A helical surface made largely of alanine, valine and leucine offers a binder few hydrogen bonds to aim for. The chemical problem is to cover that hydrocarbon closely while accommodating the polar and charged groups scattered through it. Our example is a site on the tail fiber protein of Troedvirus, and the binder is a 94-residue minibinder. All structures and binding effects here are computed, and only experiments could confirm them.

Target sequence: MPLIEETYQMSNAHKFNISLEATVVTAQTAVDQLTVARAAVKVAATTKAGLAKMEGLRGDKKYLNDLFRSDKSNEEVIVQILRNGLRQVIGELAGEASDSEQTVRFGNISVKVRE

Starting binder: PPPPDRPAVSALISLIRAFLAYNYSPSKFLSPIIRFFLILAMLAMREQASGEDREALKDLAEELADQSDDDSEDIREFLEEALDAADDDDDDDD

Structure prediction before any mutation:
Amino acid sequence: MPLIEETYQMSNAHKFNISLEATVVTAQTAVDQLTVARAAVKVAATTKAGLAKMEGLRGDKKYLNDLFRSDKSNEEVIVQILRNGLRQVIGELAGEASDSEQTVRFGNISVKVRE
Amino acid sequence: PPPPDRPAVSALISLIRAFLAYNYSPSKFLSPIIRFFLILAMLAMREQASGEDREALKDLAEELADQSDDDSEDIREFLEEALDAADDDDDDDD
Repeated sequence: MPLIEETYQMSNAHKFNISLEATVVTAQTAVDQLTVARAAVKVAATTKAGLAKMEGLRGDKKYLNDLFRSDKSNEEVIVQILRNGLRQVIGELAGEASDSEQTVRFGNISVKVRE
Repeated sequence: PPPPDRPAVSALISLIRAFLAYNYSPSKFLSPIIRFFLILAMLAMREQASGEDREALKDLAEELADQSDDDSEDIREFLEEALDAADDDDDDDD
């Protein structure tokens, strides 16, 4: 009597390597909006109230705040946001593809900038 | 250290008004982040602003939060906490 194996069949697992190339085009209006937001954050950082609010940020919000305030280009900022966003969207496809008969799980999703 | 430049705040308000004129949410990836940090900045500057600038910053932050759809619960919660902390937001029903 297998304790779990009748209801959980590990031998029916099928493993794949998936590789795809993506291109994301960012509209100029979104780039301009990022410029305004970064300028606003940099102005707020010159005030004690702004620094206090920024000190309260944690996790991803803290990382993004540091990135917005940096001297990095808008392009580099967008690339980092997109890398994290693409991992999230692709990871969500596992749920969309799963149903009562088949479970889909992705391992580590690697998003790298390409030429 | 010298105090912040007042004309920079007014210029930023004008830029944010131009941003809202697009009435645009460009992406699932960028728009929630951009809105969050715009609201954070406006609320930070509002604490040191007075007169028309103070009211403009509140109105813009609320308008930006209202443009959010299903990605906005963190943004609204952040806005409401910041306005409650200000305490002198308005005791009228304006």

The binder lays its second helix along the site, with its first helix and the connecting loop alongside. Each mutant is made from, and compared with, the current lead, which at first is the starting binder. Substitutions always refer to the binder.

I16V/Y22A gives higher predicted affinity. Both positions lie in the first helix. Ile16 only grazes the target's Val36, and neither Val16 nor either residue at position 22 keeps a steady hold on the target. The contacts do not explain the gain from these smaller side chains. Both are carried forward in the current lead.

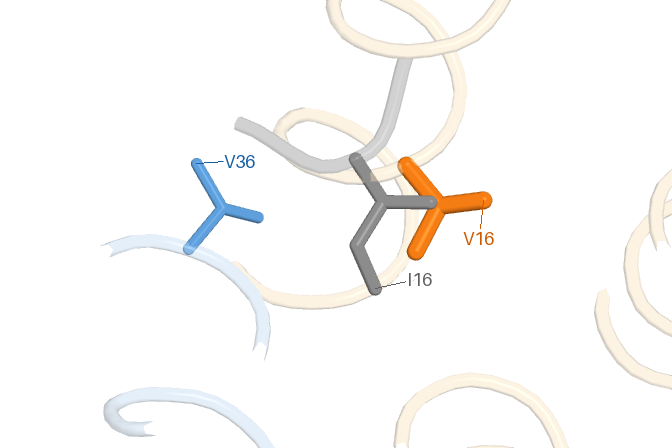
I16V is shown near the target's Val36, with the old side chain gray, the new one orange and target residues blue. Dashes in these pictures mark polar contacts in a single prediction; only those that persist from model to model count as bonds in the text.

L30M/A44D is a much poorer predicted binder. In the second helix, Met30 keeps leucine's contacts with the target's Ile78 and Ile81 and adds Leu34. Farther along, Asp44 gives up alanine's contact with the target's Lys53 and hydrogen-bonds to Thr47 and the Gly50 backbone, while the binder's Glu47 loses the target's Ala49. A carboxylate is costly to strip of water, and the new bonds may not repay that cost.

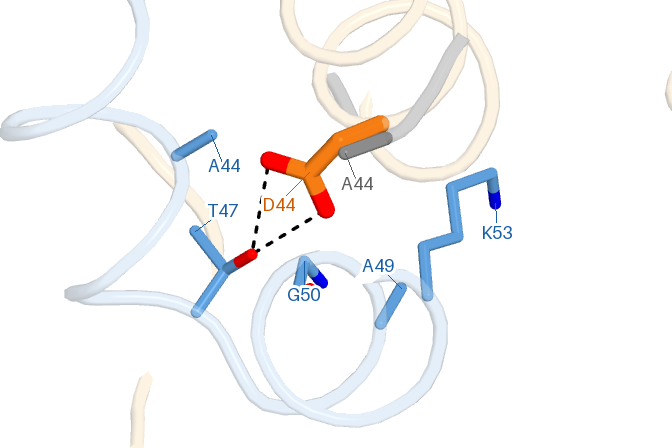
A44D is shown with the target's Ala44, Thr47, Ala49, Gly50 and Lys53.

For L30M/Q48R, predicted affinity is lower. Met30 again reaches the target's Leu34, but Arg48, at the end of the second helix, loses glutamine's contact with the target's Thr47. Since both mutants contain Met30, the larger loss in the previous one suggests that Asp44 is more harmful than Arg48.

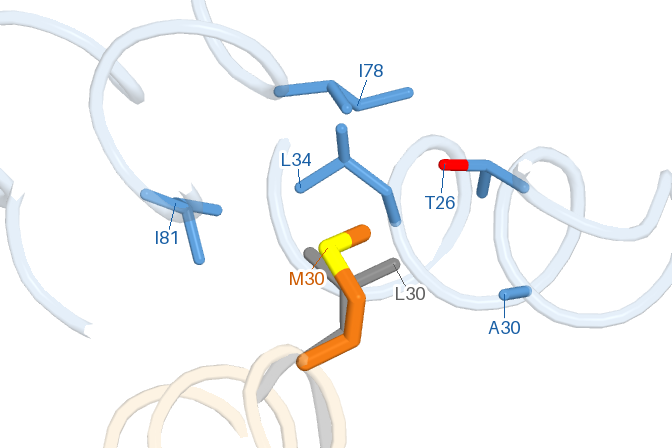
L30M is shown among the target's Thr26, Ala30, Leu34, Ile78 and Ile81.

The predicted effect of Y24K/F37G is strongly negative. The binder's Phe37, midway along the second helix, sits against the target's Val41, Leu64, Asn65 and Phe68, whereas glycine barely reaches Val41 and Phe68. In the loop, Lys24 loses tyrosine's contacts with the target's Thr29 and Gln33. The salt bridge from the binder's Glu47 to Lys53 also disappears. Losing either ring could matter, and glycine tends to destabilize helices.

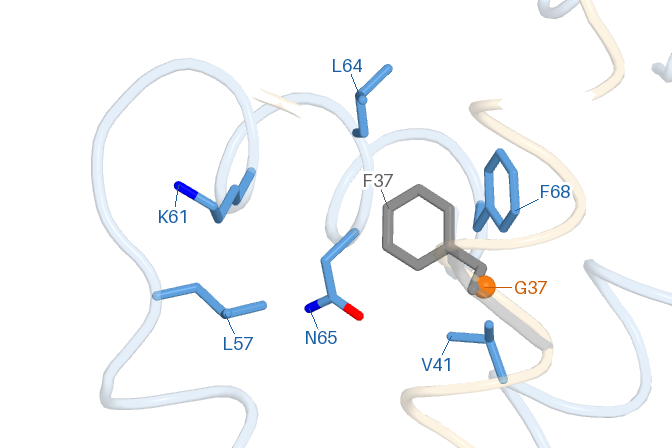
F37G is shown with the target's Val41, Leu64, Asn65 and Phe68.

With I34L/F37D, predicted affinity is far lower. The binder's Leu34, in the second helix, retains isoleucine's contacts with the target's Gln33, Leu34 and Ala37 and adds Phe68. Asp37 hydrogen-bonds to the target's Asn65 but loses Leu64. A charge placed against the target's Val41 and Phe68 is the likelier source of the penalty.

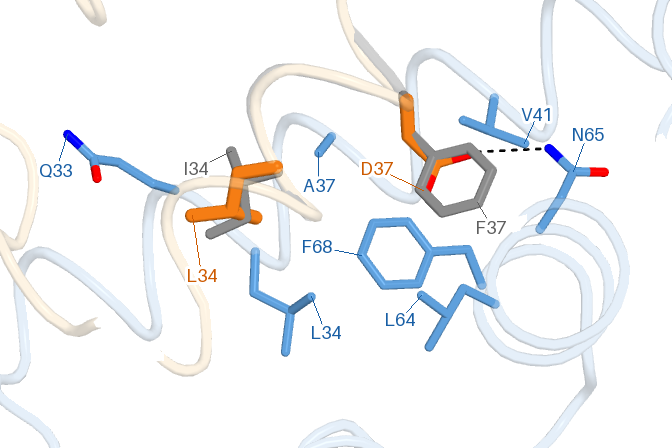
I34L and F37D are shown with the target's Gln33, Leu34, Val41, Asn65 and Phe68.

F37Y/M45N is also a far poorer predicted binder. The complex cannot be modelled reliably, so there are no new contacts to read. Tyrosine adds a hydroxyl to a ring that lay in mostly nonpolar surroundings, and asparagine replaces a second-helix methionine that covered the target's Val43. Either change could be responsible.

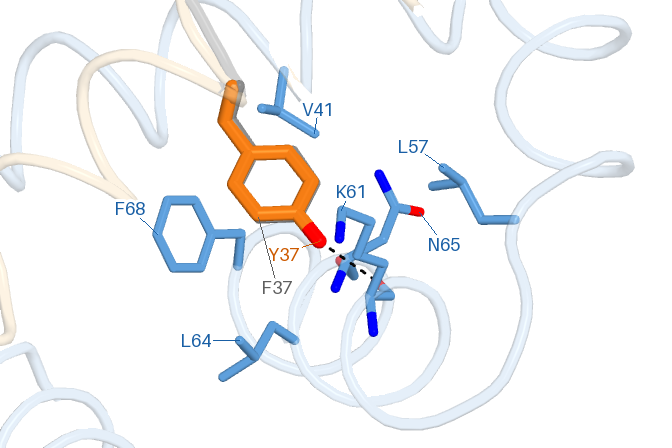
Position 37, the site of F37Y, is shown with the target's Val41, Leu64, Asn65 and Phe68.

L30V/F37S has a large negative predicted effect. Val30 loses the target's Ile78 and only brushes Ala30 and Ile81, while Ser37 keeps just Phe68 of the ring's former partners. The binder shifts on the target, plausibly because two shortened side chains no longer hold the helix in place.

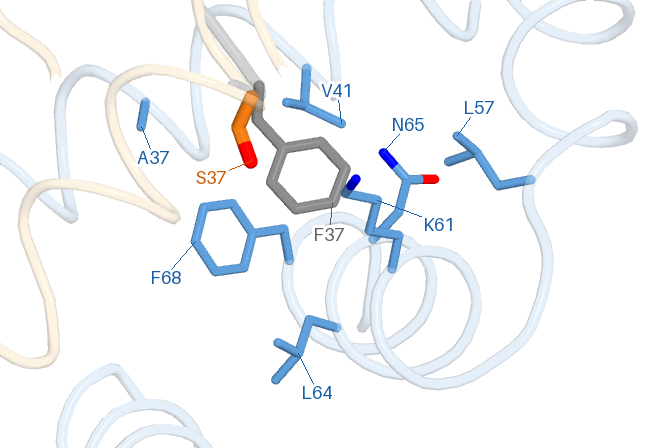
F37S is shown with the target's Ala37, Val41, Leu64, Asn65 and Phe68.

K28R/Q48E is a better predicted binder. In the loop, Lys28 only skimmed the target's Val89, but Arg28 forms a salt bridge with Glu92. Glu48 preserves the contact with the target's Thr47, and its negative charge may suit the nearby target Lys48. The binder's Leu12 and Met45 also pick up the target's Ala39 and Ala44, respectively. Charge pairing at the edges is a reasonable explanation, though neither substitution is tested alone. Both join the current lead.

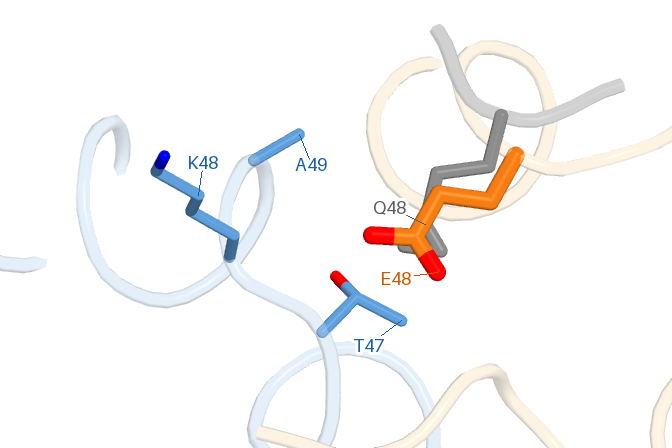
Q48E is shown beside the target's Thr47, Lys48 and Ala49.

Predicted affinity is lower for I33K/D74N. The binder's Ile33, in the second helix, lies against the target's Leu64, Phe68 and Ile81. Lysine still reaches Leu64 and Ile81, but loses Phe68 and brings a charge to a nonpolar patch, probably a poor exchange. In the fourth helix, Asn74 loses aspartate's faint contact with the target's Lys61.

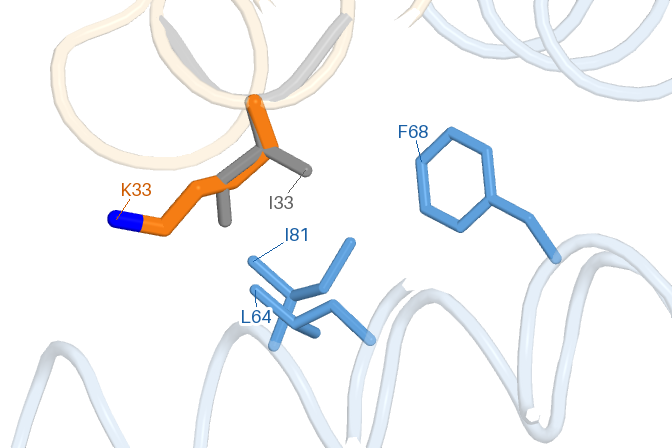
I33K is shown with the target's Leu64, Phe68 and Ile81.

F19I/F29Y has a negative predicted effect. In the first helix, Phe19 spans the target's Asp32, Gln33 and Val36, while isoleucine reaches only Gln33. In the loop, Tyr29 keeps the target's Leu82, Gly85 and Val89 but loses Leu86. Both positions cover less of the target, which may account for the result.

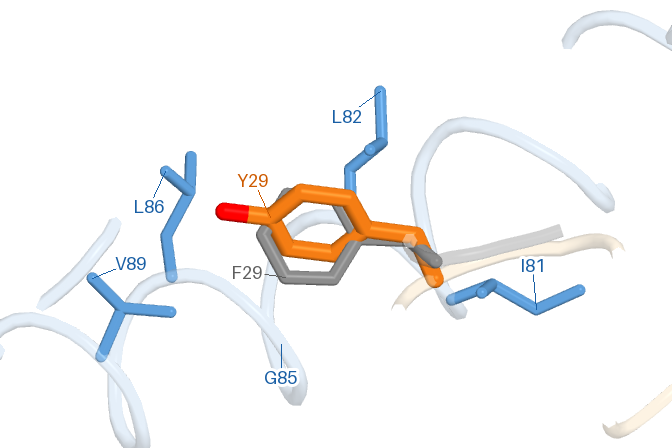
F29Y is shown with the target's Ile81, Leu82, Gly85, Leu86 and Val89.

For L43T/E62R, the predicted effect is positive. Position 43, in the second helix, hardly touches the target's Lys53 as either leucine or threonine, and position 62, in the third helix, has no lasting contact before or after. The binder's Leu38 even loses the target's Val36, so the contacts leave this gain unexplained. This mutant becomes the current lead.

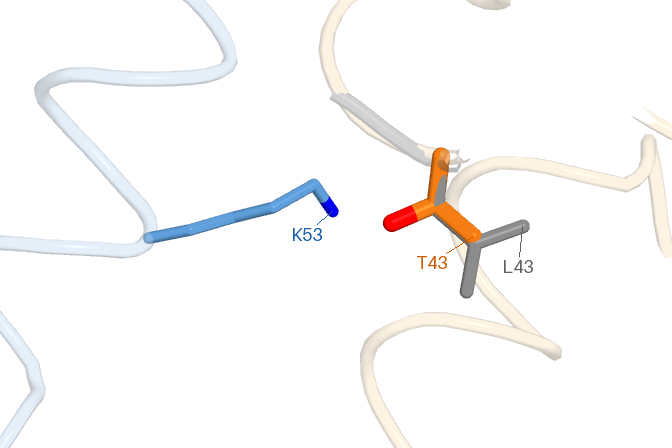
L43T is shown near the target's Lys53.

F36W/D88R is a poorer predicted binder. Trp36, in the second helix, meets the same target residues as phenylalanine, Leu57 and Lys61, while position 88, in the tail, stays clear of the target. The binder's Leu40 and Phe78 both lose the target's Lys53, so the bulkier ring may disturb its neighbors.

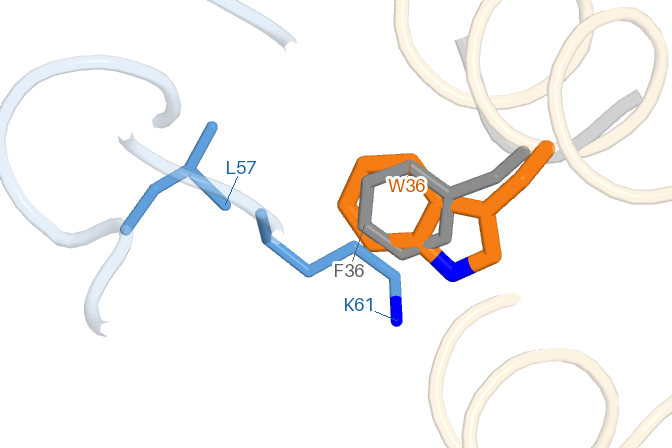
F36W is shown with the target's Leu57 and Lys61.

A21K/A44V gives much lower predicted affinity. Position 21, in the first helix, makes no steady target contact with either residue. The binder's Val44 keeps the target's Lys53 but trades Ala49 for Gly50, and the Glu47 salt bridge to Lys53 is lost. Valine and aspartate differ chemically, yet both are larger than alanine and less suited to a helix, suggesting that this position needs a small helix former.

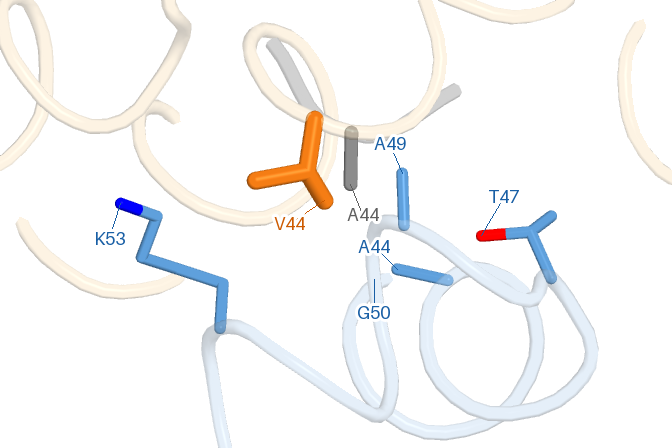
A44V is shown with the target's Ala44, Thr47, Ala49, Gly50 and Lys53.

The predicted effect of F37A/Q67E is sharply negative. The binder's Ala37 retains only the target's Phe68, and the binder shifts, with Leu12 leaving the target's Ala39 and Val43. Position 67, in the third helix, is out of contact throughout. Because alanine is uncharged and favors helices, this points to the missing ring itself as the likely cause.

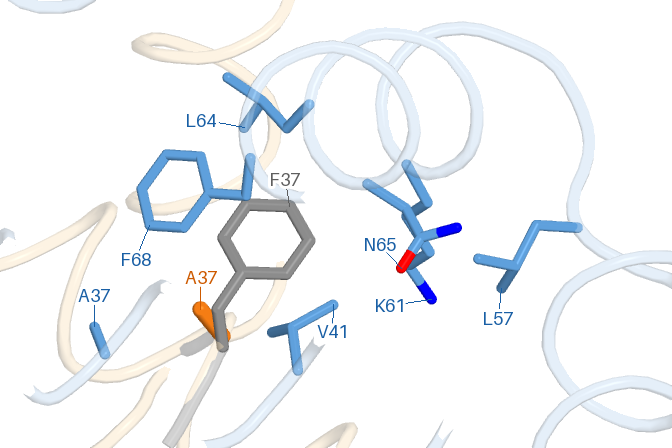
F37A is shown with the target's Ala37, Val41, Leu64, Asn65 and Phe68.

With F36W/D69G, predicted affinity is lower. Trp36 again touches the target's Leu57 and Lys61, and loop position 69 has no steady contact before or after. The binder's Leu40 loses the target's Leu57, and Phe78 again loses Lys53. A similar result with a different partner substitution strengthens the suspicion that tryptophan fits less well.

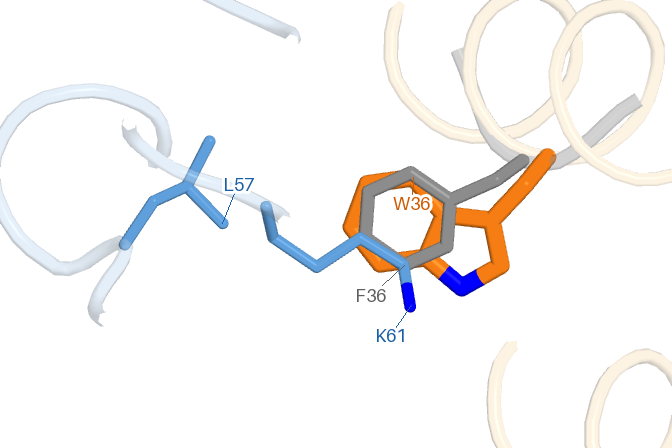
F36W is shown beside the target's Leu57 and Lys61.

A11R/A21K is a poorer predicted binder. Both lie in the first helix, where Lys21 stays off the target and Arg11, unlike alanine, just reaches the target's Val43. The binder's neighboring Leu12 loses Ala39 and Val43, so a glancing contact may come at the expense of better packing. The loss is smaller than with A21K/A44V, which further implicates Val44 in that mutant.

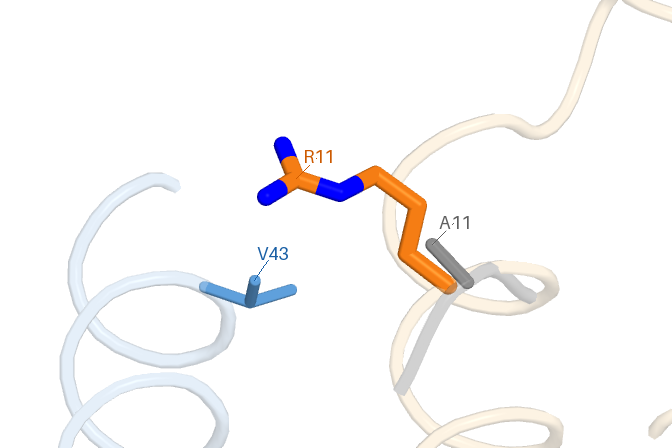
A11R is shown near the target's Val43, with the old binder overlaid on the new pose.

The best design overall carries I16V/Y22A/K28R/L43T/Q48E/E62R. Its predicted affinity is much higher than the starting binder's, and its interface is modelled with confidence.

Final binder: PPPPDRPAVSALISLVRAFLAANYSPSRFLSPIIRFFLILAMTAMREEASGEDREALKDLARELADQSDDDSEDIREFLEEALDAADDDDDDDD

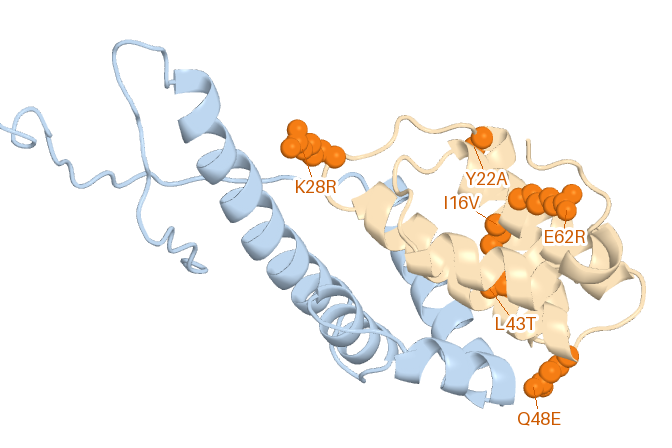
The final complex is shown with the target pale blue, the binder pale orange and side chains that differ from the start as orange spheres.

For this target, the predictions favor a nonpolar center built around the binder's Phe37, set against the target's Val41, Leu64, Asn65 and Phe68. Every mutant that replaces it, whether with a small, charged or hydroxyl-bearing residue, has far lower predicted affinity. Around it, they favor aliphatic side chains at binder positions 30, 33 and 34, phenylalanine at 19, 29 and 36, and alanine at 44, with Leu12 and Met45 covering the target's Val43.

Charge appears best placed at the edges, where the binder's Arg28 pairs with the target's Glu92, its Glu47 and Glu81 pair with Lys53, and its Glu48 hydrogen-bonds to the Lys48 backbone. Since substitutions come in pairs, individual assignments remain inferences, but the predictions argue against putting charge in the nonpolar center, shrinking its side chains, or adding bulk at positions 36 and 44.